Reshaping a minibinder against an LTXXQ motif family protein

The starting design is a 63-residue minibinder whose three helices lie against the helices of its target, an LTXXQ motif family protein from Flavobacteriaceae. Every structure and outcome here is a model's prediction, plausible but untested by experiment.

Target sequence: MKNILITLFALVVSLTTYSQNDKHEKIKTLKIAYITEALDLTTPEAEKFWPIYNTYENEQDKLRSEIHEKRKNIDFETLTESDAKKIIDDMEALAKTRYELNRNYMSELKSVLTSKKIIKLREAEESFKRKMFEEYRKRHRPEGKSKP

Starting design: MTLFERLVKELSDKEFEEVVKILLVQIREDDEMNDETEPSEESNYMISLVAPYMPEGYFDNLF

The predicted pose of the binder on its target:
Amino acid sequence: MKNILITLFALVVSLTTYSQNDKHEKIKTLKIAYITEALDLTTPEAEKFWPIYNTYENEQDKLRSEIHEKRKNIDFETLTESDAKKIIDDMEALAKTRYELNRNYMSELKSVLTSKKIIKLREAEESFKRKMFEEYRKRHRPEGKSKP
Amino acid sequence: MTLFERLVKELSDKEFEEVVKILLVQIREDDEMNDETEPSEESNYMISLVAPYMPEGYFDNLF
């Protein structure tokens, strides 16, 4: 069991070394490590959960990118009423897509995880971001560092 | 030491800053998807953890 964890760690490190410029894969790897432990996922749960989670995260990234691109190109000085209407229609369609994705995601999670673990997942996602930002803060200000 | 903590330590300061910047963009873009004109309380708290240590003007050009 200890050797399996060491093998998984070496595999993850090797993958991140091979993908040196893929920042999104780094985030995925860090989330996998953090959330698997935080939820105390069993092996059967993890095998079903991670494909569901990763698919949802990919769709969320796609939506984020699409919304950013649509907002990036808006020129308010030259914006016509017709352009504005199209932008509003596009944003409403994206909101509907997001709602439907979230609803399907929750349905899939319920088939794999207990309700307590689903609630823990939301807490773990927020805690993940908080820990990442706390580490950034520590790297720029060495207060509270531990000694060996 | 957890696997997460070990993986975090393996990232250089430059690599780690790149990851944090993506997370900050995701926070802002999530607020945009919710049709927010101002950051949520949660977003403001998260940003406040790092804001003193970001380059001057960073948040002006976040998007």
């Amino acid at each position: 069991m200890k050797n399996i964890l060491i093998t998984l760690f070496a595999l993850v490190v090797s993958l991140t070394t091979y993908s040196q410029n893929d920042k999104h894969e780094k985030i995925k790897t860090l989330k996998i490590a953090y959330i698997t432990e935080a939820l105390d996922l069993t092996t059967p749960e993890a095998e079903k959960f991670w494909p569901i989670y990763n698919t949802y995260e990919n769709e969320q990234d796609k939506l984020r990118s699409e919304i950013h691109e649509k907002r990036k190109n808006i020129d308010f000085e030259t914006l016509t009423e017709s352009d504005a209407k199209k932008i509003i229609d596009d944003m409403e369609a994206l909101a509907k897509t997001r709602y439907e994705l979230n609803r399907n995601y929750m349905s899939e999670l319920k088939s794999v995880l207990t309700s307590k673990k689903i609630i823990k997942l939301r807490e773990a996602e927020e805690s993940f971001k908080r820990k990442m930002f706390e580490e950034y803060r520590k790297r720029h200000r060495p207060e509270g560092k531990s000694k060996p | 030491m957890t696997l997460f903590e070990r993986l975090v330590k393996e990232l250089s300061d430059k690599e780690f800053e790149e990851v944090v910047k993506i997370l900050l963009v995701q926070i802002r873009e999530d607020d945009e998807m919710n049709d927010e004109t101002e950051p949520s309380e949660e977003s403001n708290y998260m940003i406040s953890l790092v804001a003193p240590y970001m380059p001057e003007g960073y948040f002006d050009n976040l998007f």

The binder's first helix sets Phe4 among target Tyr34, Phe128 and Met132. Its second lays Phe16, Val20, Leu23 and Leu24 along a largely hydrophobic surface around target Met132, Phe133 and Tyr136, then reaches target Arg64 and Arg98 with Met33. Its third brings Met46, Leu49 and Val50 onto target Phe133. Each step alters the incumbent, the best design so far.

Does p.Ser12Asn/p.Glu15Ser/p.Leu23Phe/p.Phe63Tyr raise predicted binding? It doesn't; it lowers it. Binder position 12 loses its backbone hydrogen bond to target Arg139, and position 15 trades a salt bridge with target Lys26 for a hydrogen bond. The new Phe23 keeps leucine's partners and adds target Lys129, while position 63 stays off the interface. Weaker polar links may be responsible, but no substitution is isolated.

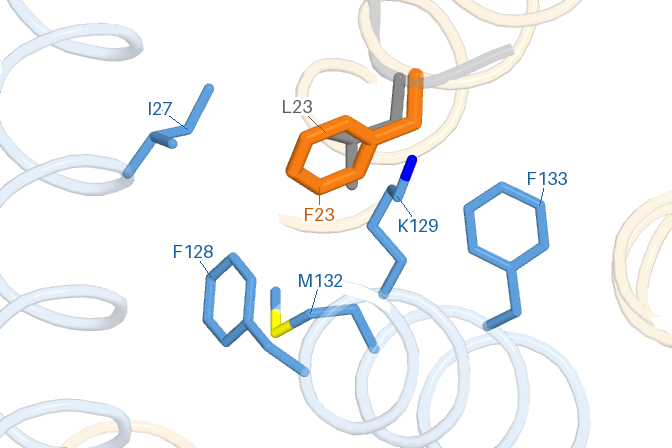
The p.Leu23Phe site, with the old side chain gray, the new one orange, and target Ile27, Phe128, Met132 and Phe133 blue. Dashes in these pictures mark polar contacts in a single prediction; a bond that most other predictions lack is treated as absent in the text.

How should p.Asp13Gln/p.Phe16Trp/p.Ile27Lys/p.Met54Gly compare with the incumbent? Predicted binding is severely impaired. Binder Gln13 gives up the salt bridge to target Arg139 and, like the new Trp16, reaches target His140. Binder Lys27 leaves target Phe133 to pair with Glu126, and binder Gly54 hardly meets target Tyr136. The new contacts seem a poor exchange for the lost hydrophobic cover and the original charge pair.

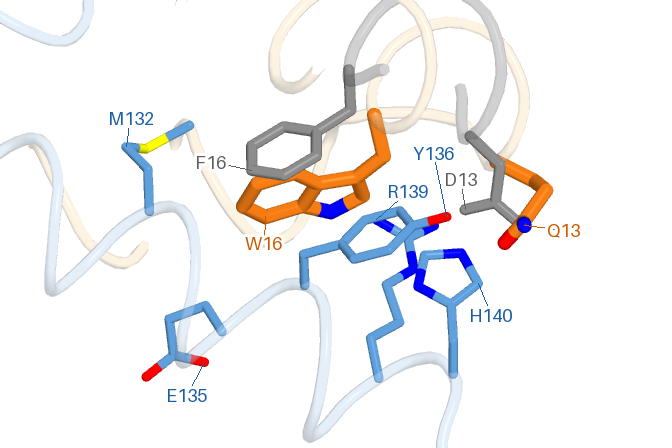
The substitutions p.Phe16Trp/p.Asp13Gln beside target Met132, Tyr136, Arg139 and His140.

How is modelled binding affected by p.Leu11Met/p.Tyr45Leu? It isn't, really. Binder Met11 keeps the contacts with target Lys26 and Arg139 and adds Leu30. Binder Leu45, lacking tyrosine's hydroxyl, loses the hydrogen bond to target Arg130. The changes may cancel or may both be minor, and the incumbent stays.

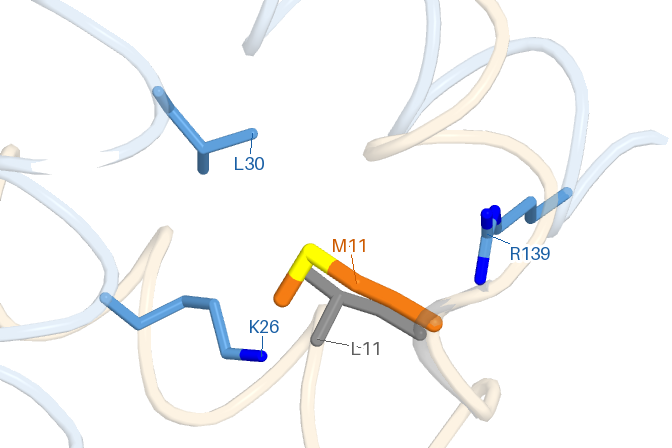
The p.Leu11Met site with target Lys26, Leu30 and Arg139.

Does the p.Arg6Ala/p.Leu7Arg/p.Leu23Arg/p.Asp30Glu variant gain or lose affinity? It is predicted to lose a great deal. Binder Arg23 drops target Phe128 and places a charge among target Ile27, Met132 and Phe133, probably a costly place to shed its water. Binder Glu30 shifts a salt bridge from target Arg64 to Lys129. Binder positions 6 and 7 make little or no contact, before or after.

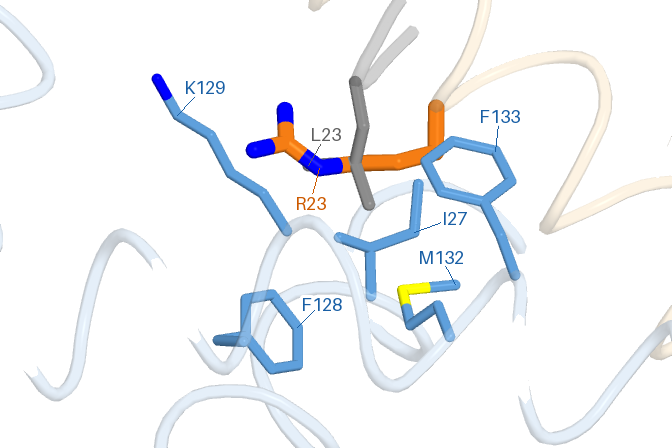
The p.Leu23Arg site among target Ile27, Phe128, Met132 and Phe133.

What, is the predicted effect of p.Leu7Arg alone? Positive. Leucine only grazes target Thr29, Leu30 and Ala33, and arginine only grazes Leu30, so direct contacts don't explain the gain. Elsewhere, binder Glu15 settles against target Lys26 and binder Glu17 hydrogen-bonds to target His140. This becomes the incumbent, suggesting that the previous step suffers from its other substitutions.

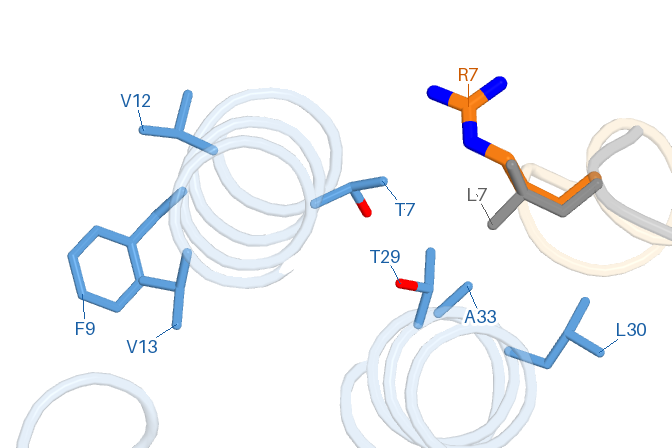
The p.Leu7Arg site with target Thr29, Leu30 and Ala33.

Does p.Glu17Phe/p.Met46Ile strengthen binding? No, it sharply weakens it in the model. Binder Phe17 stays against target Tyr136 but loses the hydrogen bond to His140. Where binder Met46 spans target Glu126, Lys129, Arg130 and Phe133, the shorter, branched isoleucine meets only Phe133. Lost reach is a plausible cause, though either substitution could contribute.

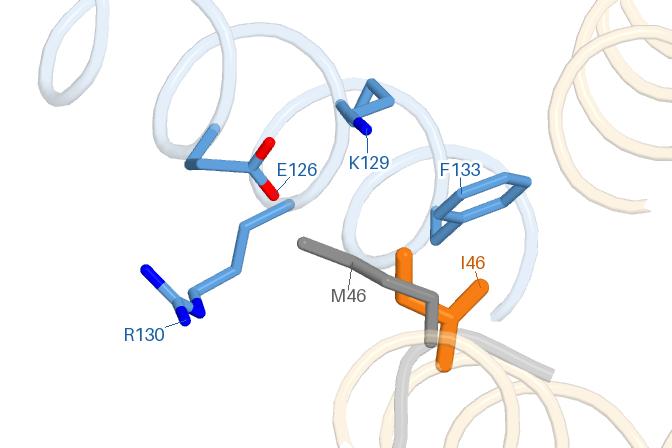
The p.Met46Ile site with target Glu126, Lys129, Arg130 and Phe133.

What should we expect from p.Glu18Lys/p.Leu49Gln/p.Val50Ala/p.Phe63Val? Binding is predicted to fall far below the incumbent's. Binder positions 49 and 50 both release target Phe133, glutamine instead hydrogen-bonding to target Arg137 and alanine retaining only Tyr136. Binder Lys18 loses target Lys23, now a like charge, and binder Val63 loses target His68. Uncovering the target's aromatic ring may account for part of the fall.

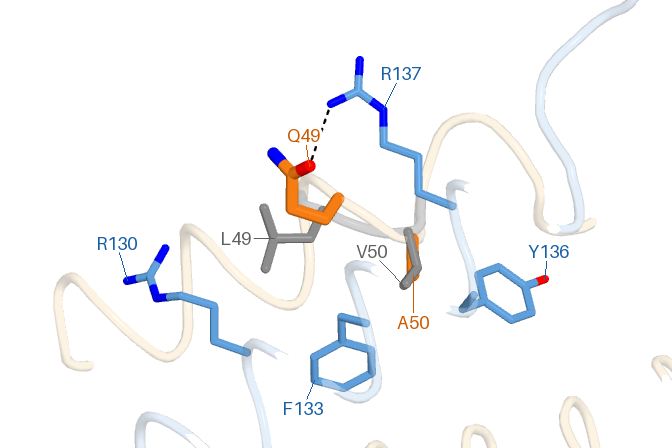
The substitutions p.Leu49Gln/p.Val50Ala beside target Arg130, Phe133, Tyr136 and Arg137.

How does p.Ser43Val affect computed binding? Negatively. Neither side chain has a lasting contact with the target, so the effect looks indirect. Binder Glu42 gains a salt bridge to target Arg130, but binder Glu17, Gln26 and Met46 lose links to target His140, Arg64 and Glu126, respectively. Perhaps the branched valine disturbs how the third helix sits.

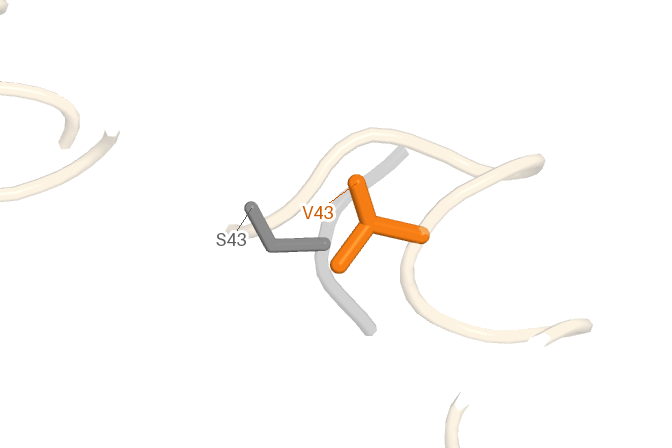
The p.Ser43Val site, with no target residue near enough to draw.

Is affinity gained or lost with p.Arg28Lys? Neither; predicted affinity is about the same. Both side chains are positive and neither steadily engages the target in this design, which fits a quiet outcome. Arginine stays.

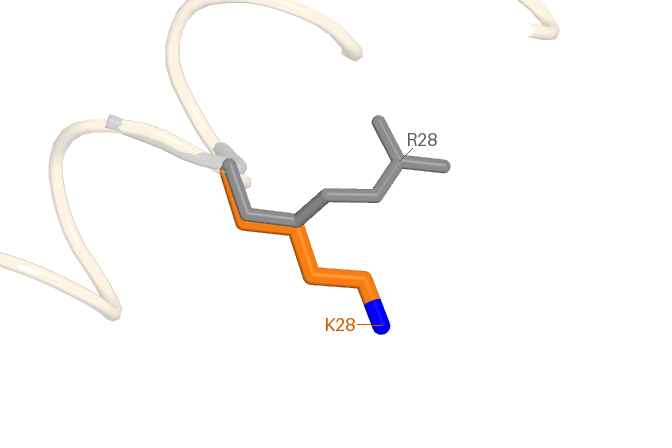
The p.Arg28Lys site, with no target residue within drawing range.

What is the modelled effect of p.Glu17Phe/p.Met33Asp/p.Asn34Asp/p.Met54Leu, in brief? Strongly negative. Binder Asp33 forms salt bridges with target Arg64 and Arg98 but surrenders methionine's contact with Leu63 and Ile67. Binder positions 34 and 17 lose hydrogen bonds to target Arg98 and His140, respectively, while binder Leu54 still meets target Tyr136. Matching charges apparently cannot make up for everything removed here.

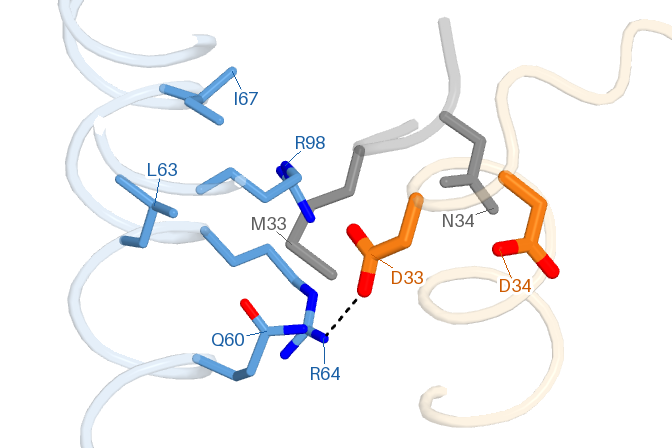
The substitutions p.Met33Asp/p.Asn34Asp beside target Leu63, Arg64, Ile67 and Arg98.

Does p.Leu3Glu/p.Glu29Gln raise binding? It doesn't; predicted binding is flat. Binder Glu3 rests on target Ala33 as leucine does, and binder Gln29 keeps target Arg64 while adding His68. Both positions appear tolerant of a change in charge, and neither substitution is kept.

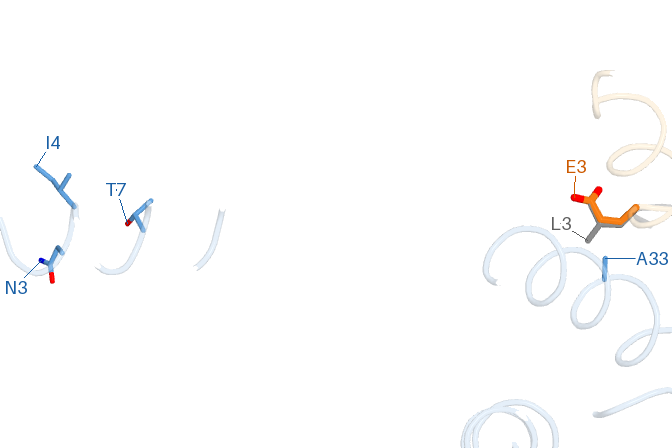
The p.Leu3Glu site with target Asn3, Ile4, Thr7 and Ala33.

Where is p.Met46Tyr expected to leave binding relative to the incumbent? Likely impaired. Tyrosine preserves contact with target Lys129, Arg130 and Phe133 and adds hydrogen bonding to Glu126, while binder Leu49 loses target Arg130. The contacts alone hardly explain the decline. Flexible methionine may simply fit here better than either a rigid ring or a branched isoleucine.

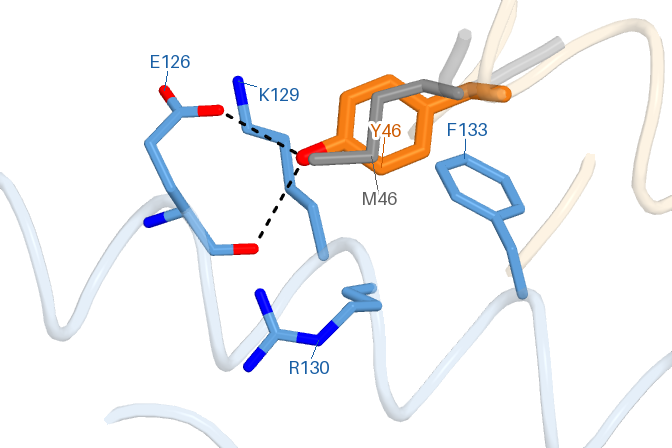
The p.Met46Tyr site with target Glu126, Lys129, Arg130 and Phe133.

How does predicted binding respond to p.Phe16Leu/p.Glu17Leu/p.Glu29Gly/p.Asp31Ile? Positively. Binder Leu16 keeps target Glu135, Tyr136 and Arg139 but releases Met132, which binder Val8 now reaches. Binder Leu17 lies against target Tyr136 without the His140 hydrogen bond. Binder Gly29 only skims target Arg64, and position 31 remains out of contact. Binder Leu11 and Leu23 gain target Leu30 and Lys129, respectively, hinting that the helices settle differently. No single substitution can be credited, and all four enter the incumbent.

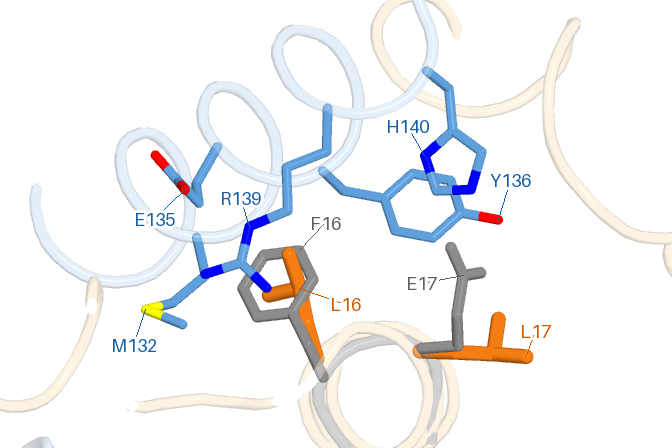
The substitutions p.Phe16Leu/p.Glu17Leu beside target Met132, Glu135, Tyr136, Arg139 and His140.

Does p.Phe4Met/p.Glu32Asp/p.Asn34Trp/p.Tyr45Phe gain or lose affinity? It loses heavily, by prediction. Binder Met4 holds target Tyr34 and Phe128 but misses Ala33, Lys131 and Met132. Binder Asp32 leaves target His68 and forms a salt bridge with Arg71, binder Trp34 touches target Arg98 without the hydrogen bond, and binder Phe45 stays on target Arg130. Binder Thr2 and Leu3 also lose contacts, so the ring at position 4 may anchor the first helix.

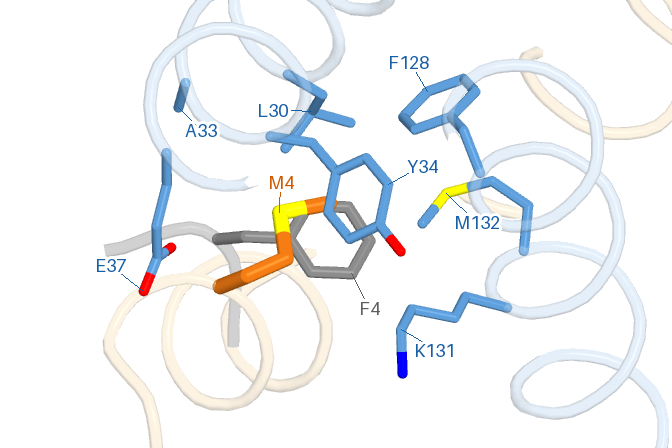
The p.Phe4Met site among target Ala33, Tyr34, Phe128, Lys131 and Met132.

What is the computed effect of p.Asp35Gly/p.Met54Phe? Positive. Binder Phe54 meets target Tyr136, as methionine does, now ring against ring. Binder Gly35 sheds a glancing contact with target Met91. Meanwhile binder Leu49 gains target Glu134 and binder Tyr53 leaves target Tyr136. Aromatic packing or a freer loop could explain the gain, and both substitutions are carried forward.

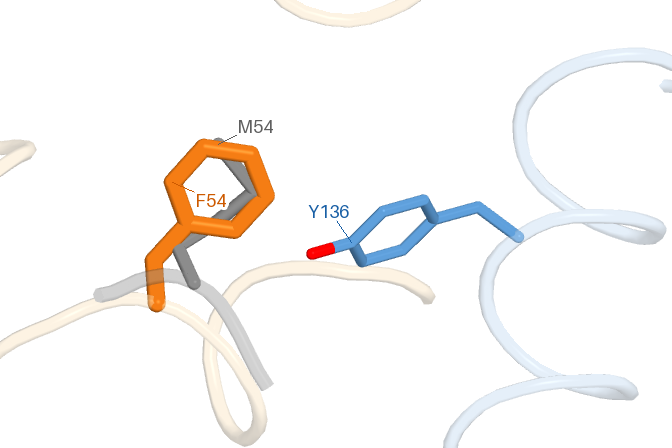
The p.Met54Phe site beside target Tyr136.

Does p.Ile22Leu/p.Tyr45Glu improve binding? No, it stays level in the model. Binder Leu22 keeps target Lys23 and His24 but loses target Ile27, while binder Glu45 replaces tyrosine's contact with target Arg130 by a salt bridge. A small loss may offset a small gain, and the incumbent stands.

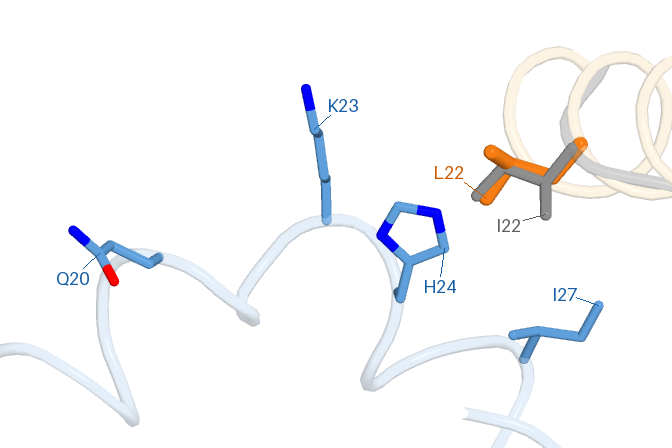
The p.Ile22Leu site with target Gln20, Lys23, His24 and Ile27.

What is the expected outcome of p.Asp13Tyr/p.Arg28Asn/p.Leu49Met/p.Phe54Trp against the incumbent? Predicted binding is impaired. Binder Tyr13 exchanges the salt bridge with target Arg139 for hydrogen bonds to Tyr136 and His140. Binder Arg28 by now hydrogen-bonds to target His68, a link the shorter asparagine loses. Binder Met49 and Trp54 keep their predecessors' partners, so the lost polar links are plausible, though unproven, causes.

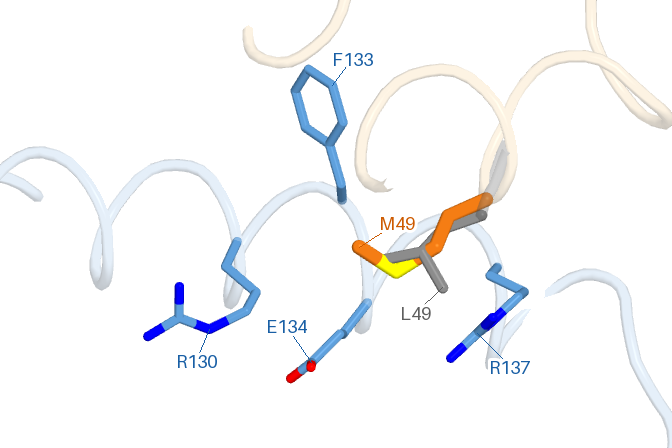
The p.Leu49Met site with target Arg130, Phe133, Glu134 and Arg137.

The best design overall carries p.Leu7Arg/p.Phe16Leu/p.Glu17Leu/p.Glu29Gly/p.Asp31Ile/p.Asp35Gly/p.Met54Phe. It is predicted to bind far better than the start, with a confidently modelled interface.

Final design: MTLFERRVKELSDKELLEVVKILLVQIRGDIEMNGETEPSEESNYMISLVAPYFPEGYFDNLF

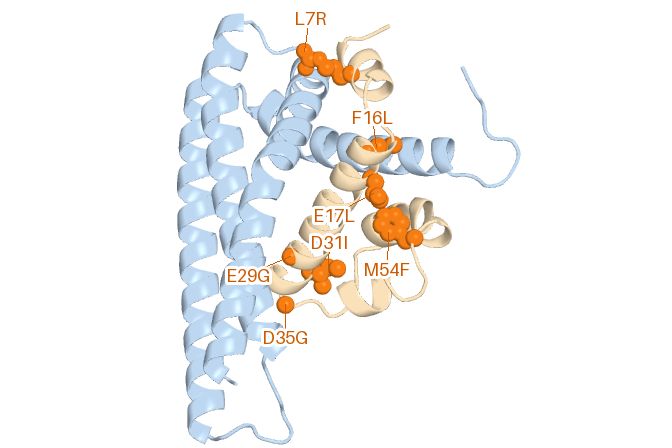
The final complex, with the target pale blue, the binder pale orange and side chains that differ from the start as orange spheres.

So what does this target want? The predictions favor hydrophobic cover over target Phe128, Met132, Phe133 and Tyr136. On the binder, that means phenylalanine at 4, leucine at 23, flexible methionine at 46, and nonpolar side chains at 16, 17, 20, 24, 27, 49, 50 and 54. Around that core they favor keeping binder Asp13 paired with target Arg139, binder Asp30 with target Arg64, and binder Met33 and Asn34 against target Arg98. Arginine at binder position 7 is the only gain shown in isolation; most other preferences are inferred from grouped substitutions or persistent contacts.

The predictions disfavor valine at binder position 43 and tyrosine at 46, along with combinations that put charge at 23, 27 or 33, put phenylalanine at 17, or trim the side chains at 4, 50 or 54. Binder positions 3, 29 and 45 look more forgiving. Throughout, a new salt bridge or hydrogen bond seldom appears to repay the loss of hydrophobic contact.